Mutating a minibinder against a Streptomyces WXG100 protein

The target was a WXG100 family type VII secretion target from Streptomyces.

Target sequence: MGGHDDEKLVDSPLYADLARLRQSVAGQQDHIAATLDRAASDMGGGGVWEGPVAKTFASEVEGRKGEVHRLAQEIVDAVDAVLSRTPEQVPLSQAQLYRRAV

Starting binder sequence: QKKKKLDASVAKLLMKLIIELIKLLVKAMKVEGADGDDDDDLKKFVKDIIKRIMRKAKPYFDDDDQDFLEDFVKRLMKKAQ

The predicted pose of the binder on its target:
């Protein structure tokens, strides 16, 4: 790995943070979907399977899960757009500047 | 009471994701952008992404949460300049 000592490359912490956020979006979608499913199960006054009201509510829950999926996809697309401009490795000085930024 | 809890739980998780994303994008602007250079292509690119996320997210939030998110983004963007 020839090069200048002041040009040493390290893994980009920005790239790592964006990749981590991208992966956590899928986990948040799963968590939200489970929360919605649990609420649907509870809606019938403490009982489940209560006729046409339960069927209508289940359809509303599926719609909300779709809305969450679409917004999460916009978040992923935004992260991917920035990642496409972000090198996977950067000079050490740039990595240190990023870690100190607030 | 048999109130729907779906919107509050969904809003809380979505707000957390959006805030985390915006914080990372603004942090990226500080590292990649030149000091005070408004013509920086990365800064403009990130600002456009933030605007797009805000536009797509607002229908999921009530007025108070929308105001909170807008104020948060304005303050964070001001610090990044």
């Amino acid at each position: 790995m020839g090069g200048h000592d002041d040009e040493k490359l390290v893994d980009s912490p920005l790239y790592a943070d964006l990749a981590r956020l991208r992966q956590s979006v899928a986990g948040q979608q799963d968590h939200i979907a489970a929360t919605l499913d649990r609420a649907a199960s509870d809606m019938g006054g403490g009982g489940v399977w209560e006729g046409p009201v339960a069927k209508t509510f289940a359809s509303e829950v599926e719609g909300r899960k779709g809305e969450v999926h679409r917004l999460a996809q916009e978040i992923v697309d935004a992260v991917d757009a920035v990642l496409s401009r972000t090198p996977e490795q950067v000079p050490l000085s740039q990595a240190q500047l990023y870690r100190r930024a607030v | 009471q048999k109130k729907k809890k779906l919107d509050a739980s969904v809003a809380k998780l979505l707000m957390k994701l959006i805030i985390e994303l915006i914080k990372l994008l603004v942090k990226a602007m500080k590292v990649e952008g030149a000091d005070g250079d408004d013509d920086d292509d990365l800064k403009k690119f990130v600002k456009d992404i933030i605007k797009r996320i805000m536009r797509k997210a607002k229908p999921y939030f009530d007025d108070d949460d929308q105001d909170f998110l807008e104020d948060f983004v304005k303050r964070l963007m001001k610090k990044a300049q």

Every structure and binding outcome described here was predicted by computation rather than measured.

1. The starting binder served as the working design, and the first variant changed alanine 28 to valine and isoleucine 53 to tyrosine. Ala28 had touched target Leu14, and Ile53 target Glu74, Ile75 and Ala78. With both mutations made, binding was expected to be poorer. No reliable complex emerged. Either larger side chain may have crowded the interface.

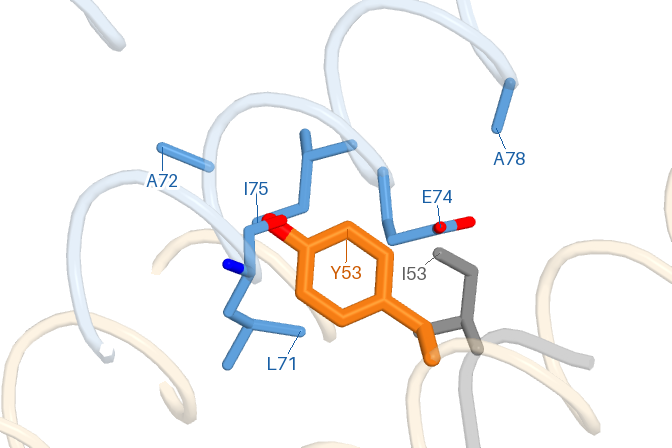
Isoleucine 53 (gray) to tyrosine (orange), overlaid on the earlier pose, with target Glu74, Ile75 and Ala78 in blue. Here and below, any dashes link polar atoms that lie close in one sampled model; the text follows the consensus of the predictions, so the two can differ.

2. Valine 10 to tyrosine altered a first-helix residue that lay against target Ile32 and Leu36. Predicted binding went down. The binder could not be placed with confidence, perhaps because this aliphatic patch had no room for a large ring with a polar tip.

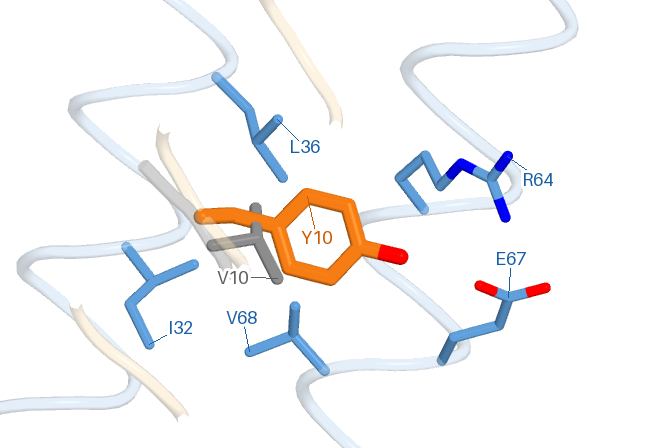
Valine 10 to tyrosine, near target Ile32, Leu36 and Val68.

3. Glutamate 20 to aspartate came with tyrosine 60 to tryptophan. Glu20 had grazed target Leu21, while Tyr60 rested on target Glu67 and Leu71. The variant was predicted to perform on par with the working design, which was retained. Asp20 made no lasting contact, Trp60 met target Arg64, Glu67 and Val68, and binder Leu17 gained target Ile75. The gains and losses may have balanced.

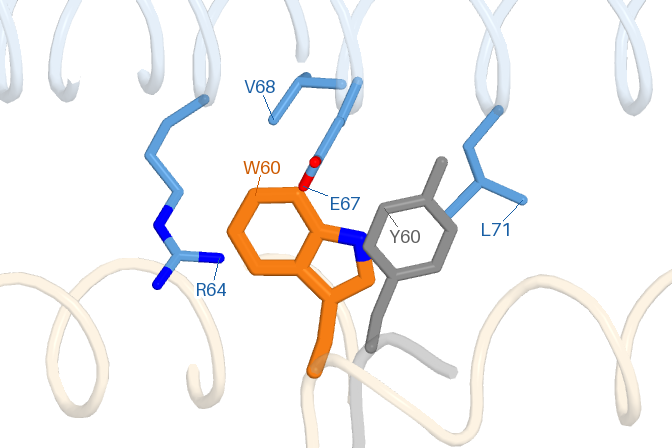
Tyrosine 60 to tryptophan, with target Arg64, Glu67, Val68 and Leu71.

4. Leucine 17 to phenylalanine was paired with lysine 27 to glutamate. Leu17 had contacted target Val25 and Gln28. Lys27 lay against target Tyr98 and Ala101 and hydrogen-bonded to the Tyr98 backbone. With these changes, modelled binding was poorer, and no dependable pose was found. Glutamate's side chain cannot donate lysine's hydrogen bond, and the ring may have fitted badly, so either could have been responsible.

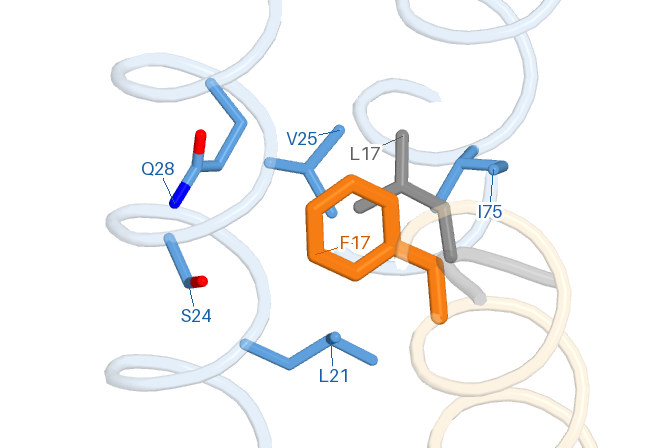
Leucine 17 to phenylalanine, beside target Val25 and Gln28.

5. Isoleucine 18 to threonine replaced a first-helix residue that only brushed target Leu71 and Ile75. Computed binding fell, and the binder's placement became uncertain. Such light contacts hardly explained the loss, though a smaller, polar residue might have weakened the helix or the binder's own core.

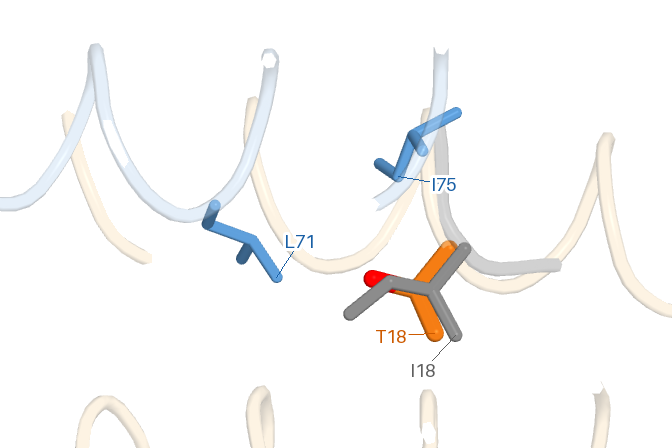
Isoleucine 18 to threonine, with target Leu71 and Ile75.

6. Valine 31 to tyrosine changed a residue late in the first helix that touched target Gln94 and Tyr98. In the prediction, this variant performed worse than the working design. It gave no convincing complex, possibly because the space occupied by a compact valine could not hold an aromatic ring.

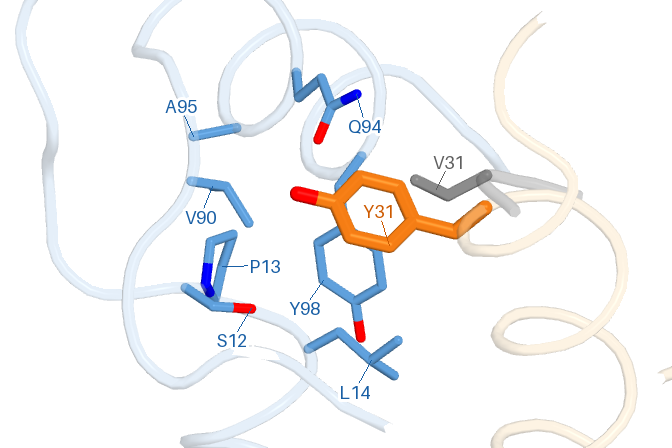
Valine 31 to tyrosine, near target Leu14, Gln94 and Tyr98.

7. Alanine 28 to glutamate revisited the first-helix position facing target Leu14. With this mutation, binding was expected to be weaker. No contacts could be assigned reliably. A charge beside leucine was probably unfavorable, and limited room would fit both this result and the earlier variant containing Val28.

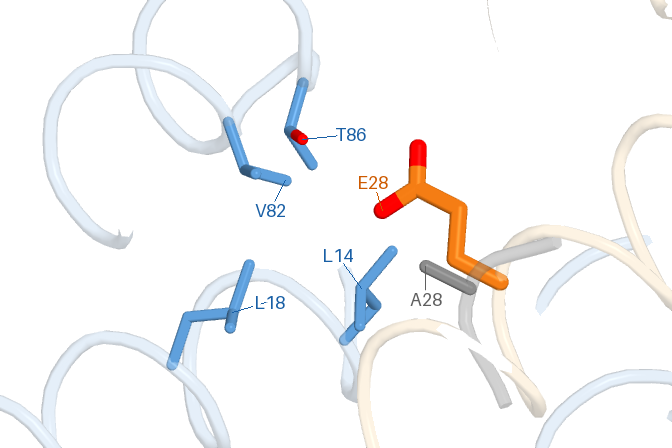
Alanine 28 to glutamate, with target Leu14, Leu18, Val82 and Thr86.

8. Leucine 21 to tryptophan altered the middle of the first helix, where the leucine met the target's own Leu21 and Ile75. Predicted binding dropped, leaving no well-defined pose. Tryptophan is also hydrophobic, so its bulk and rigid shape were the likelier problem.

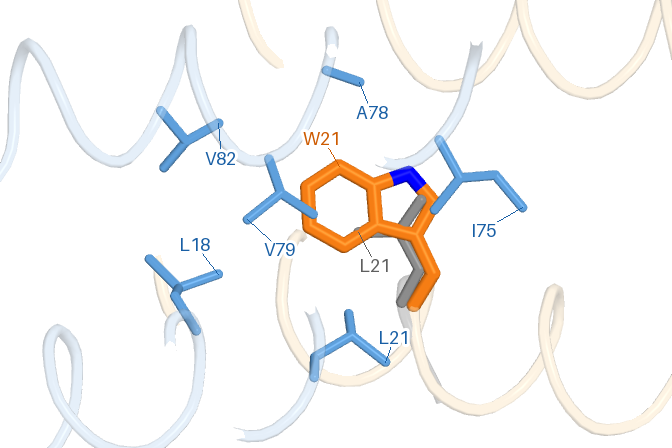
Binder leucine 21 to tryptophan, among target Leu18, Leu21, Ile75 and Val79.

9. Phenylalanine 45 to tyrosine added a hydroxyl to a second-helix ring lying on target Ala81, Val82 and Arg85. The variant was computed to perform about as well as the working design and was not carried forward. Tyr45 kept target Ala81 and Arg85 but lost Val82, suggesting that the ring did the work and the hydroxyl added little.

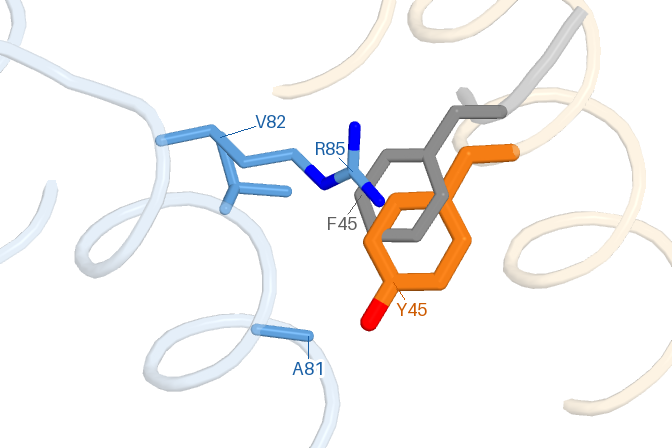
Phenylalanine 45 to tyrosine, with target Ala81, Val82 and Arg85.

10. Glutamate 20 to phenylalanine accompanied isoleucine 53 to glutamine. Glu20 had lightly touched target Leu21, and Ile53 sat against target Glu74, Ile75 and Ala78. With both in place, binding was predicted to be poorer. The complex was unresolved. Polar glutamine may have matched this largely nonpolar patch badly, although Phe20 could also have contributed.

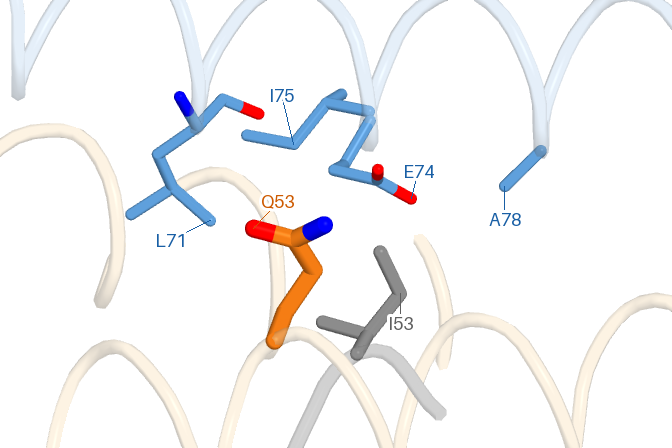
Isoleucine 53 to glutamine, overlaid on the earlier pose near target Glu74, Ile75 and Ala78.

11. Leucine 24 to proline was combined with isoleucine 53 to lysine. Leu24 had nestled against target Asp17, Leu18 and Leu21, and Ile53 against target Glu74, Ile75 and Ala78. Modelled binding declined, with no trustworthy placement. Proline may have disrupted the first helix, or lysine may have brought charge onto a hydrophobic surface.

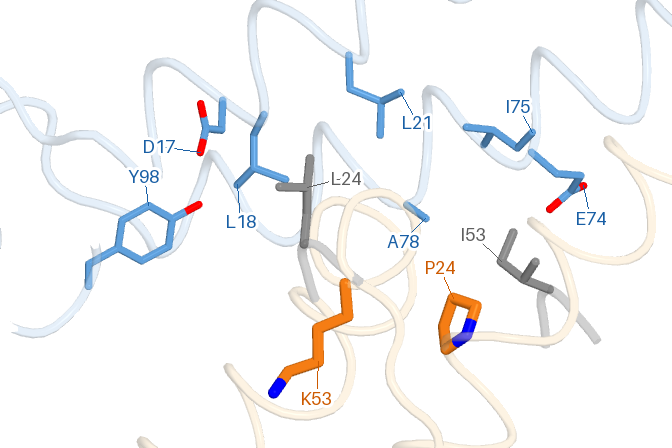
Leucine 24 to proline and isoleucine 53 to lysine, overlaid on the earlier pose with target Leu18, Leu21, Glu74 and Ile75.

12. Leucine 42 to tyrosine changed a second-helix residue that just reached target Arg85. The variant was predicted to perform far better than the working design, and replaced it. Tyr42 lay against target Arg85 and hydrogen-bonded to target Thr86, while binder Glu32 gained contact with target Leu14. Tyrosine plausibly suited this polar edge by offering both a flat face for arginine and a hydroxyl for hydrogen bonding.

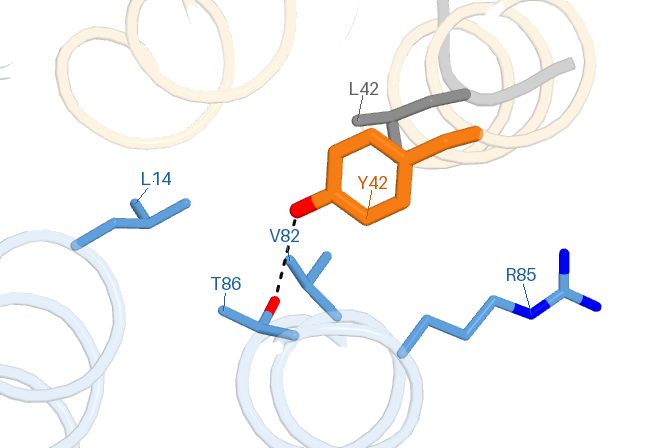
Leucine 42 to tyrosine, with target Leu14, Val82, Arg85 and Thr86.

13. The working design, now carrying Tyr42, received valine 10 to leucine and lysine 27 to phenylalanine. Val10 had touched target Ile32, while Lys27 leaned on target Tyr98 and hydrogen-bonded to its backbone. With this pair, binding was expected to be far poorer. No credible pose remained. Phenylalanine could not supply lysine's hydrogen bond, and leucine, like tyrosine earlier, may have been too large at position 10.

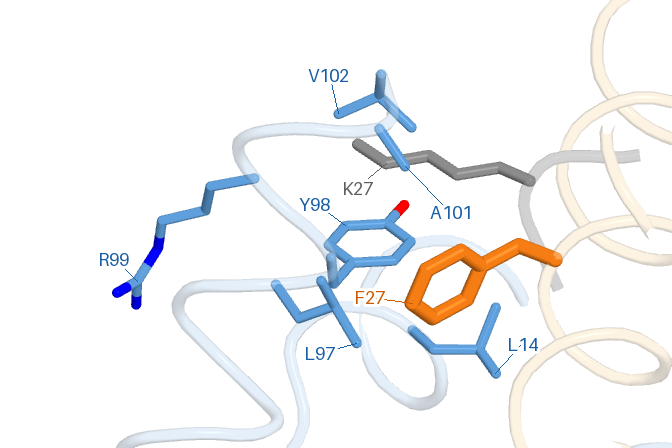
Lysine 27 to phenylalanine, near target Tyr98, Ala101 and Val102.

14. Serine 9 to glycine came with lysine 27 to proline. Ser9 had no consistent partner, whereas Lys27 held target Tyr98. Predicted binding fell steeply, and the binder's position was undefined. Flexible glycine and proline, which lacks a backbone amide hydrogen, both tend to destabilize helices, so the first helix may have suffered besides losing its lysine.

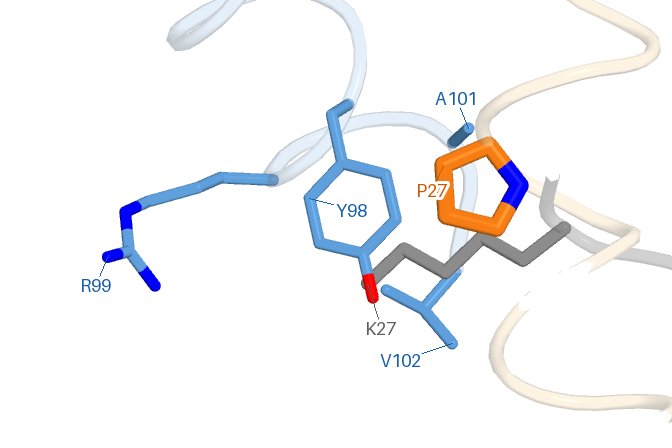
Lysine 27 to proline, overlaid on the earlier pose beside target Tyr98 and Ala101.

15. Isoleucine 53 to proline replaced a second-helix residue that touched target Glu74 and Ala78 in the working design. The variant was computed to perform far worse than that design. Pro53 kept only target Glu74. Binder Ile18 and Leu21 lost target Ile75, and binder Lys27 lost its hydrogen bond to target Tyr98, although new packing appeared on target Gln28, Val68 and Glu74. Such scattered changes suggested that a distorted helix had shifted the interface.

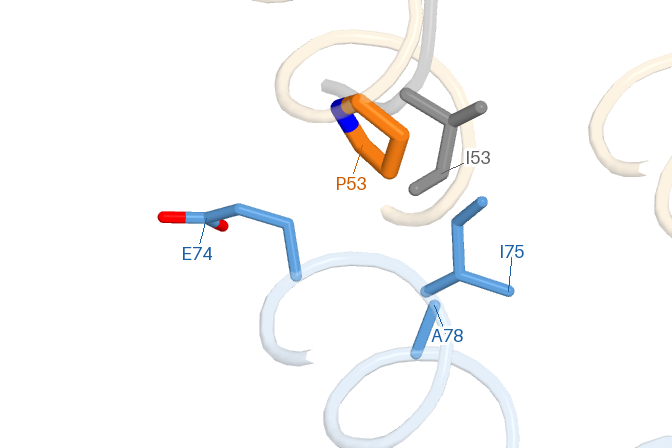
Isoleucine 53 to proline, with target Glu74, Ile75 and Ala78.

16. Leucine 13 to isoleucine and leucine 14 to phenylalanine changed neighbors in the first helix. Binder Leu13 had touched target Ile32, and binder Leu14 target Ile32, Val68 and Leu71. With both made, binding was predicted to be better, and this became the working design. Ile13 met target Gln28 and Ile32, while Phe14 spanned target Val68, Leu71, Ala72 and Ile75. Binder Ile53 gained target Ile75 as binder Leu21 lost it, and Tyr42 released target Arg85 and Thr86. Fuller hydrophobic packing may have outweighed those losses, but neither mutation was tested alone.

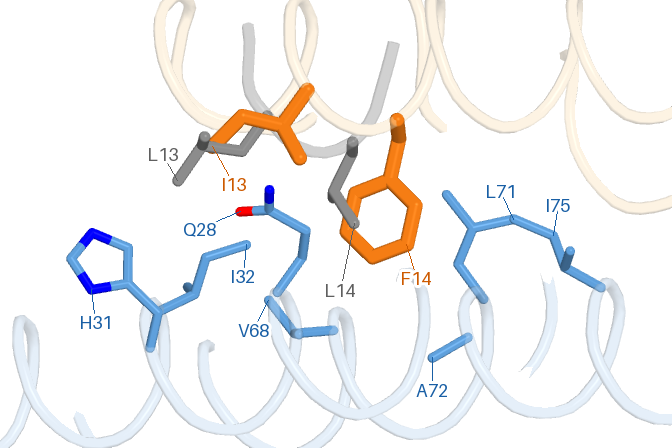
Leucine 13 to isoleucine and leucine 14 to phenylalanine, with target Gln28, Ile32, Val68, Leu71, Ala72 and Ile75.

The best design overall carried Ile13, Phe14 and Tyr42. Its interface was modelled with confidence, and it was predicted to bind far better than the starting binder.

Final sequence: QKKKKLDASVAKIFMKLIIELIKLLVKAMKVEGADGDDDDDYKKFVKDIIKRIMRKAKPYFDDDDQDFLEDFVKRLMKKAQ

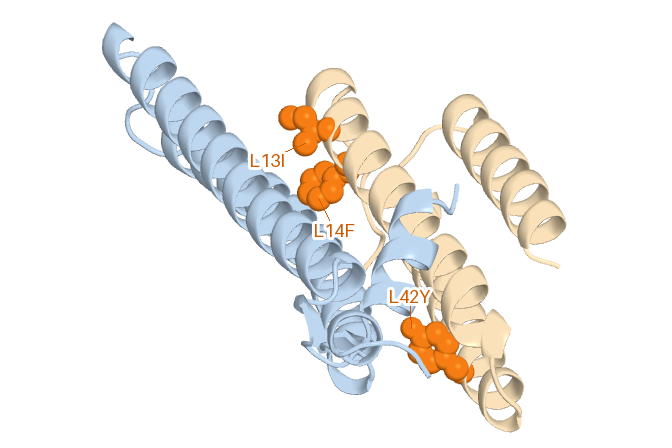
The final complex, with the target pale blue, the binder pale orange and side chains that differ from the start as orange spheres.

The predictions favored intact helices presenting closely fitted hydrophobic side chains. Binder positions 10, 13 and 17 covered the region of target Val25, Gln28 and Ile32, while positions 21, 24 and 28 covered target Leu14, Leu18 and Leu21. Binder Phe14, Ile18, Ile53 and Tyr60 lined the surface around target Leu71 and Ile75, and either ring tried was tolerated at positions 45 and 60. Around this core, binder Asp7 and Arg52 formed salt bridges with target Arg64 and Glu74, and binder Lys27 and Lys30 hydrogen-bonded to backbone near the target's C-terminus, though none of these was tested alone.

The favored changes were Ile13 together with Phe14, and tyrosine at 42, whose contacts did not persist and so may not fully explain its benefit. The predictions disfavored large rings at binder positions 10, 21 and 31, threonine at 18, glutamate at 28 and proline within the helices. They also went against every variant that replaced binder Lys27 or Ile53, although most of those carried a second mutation.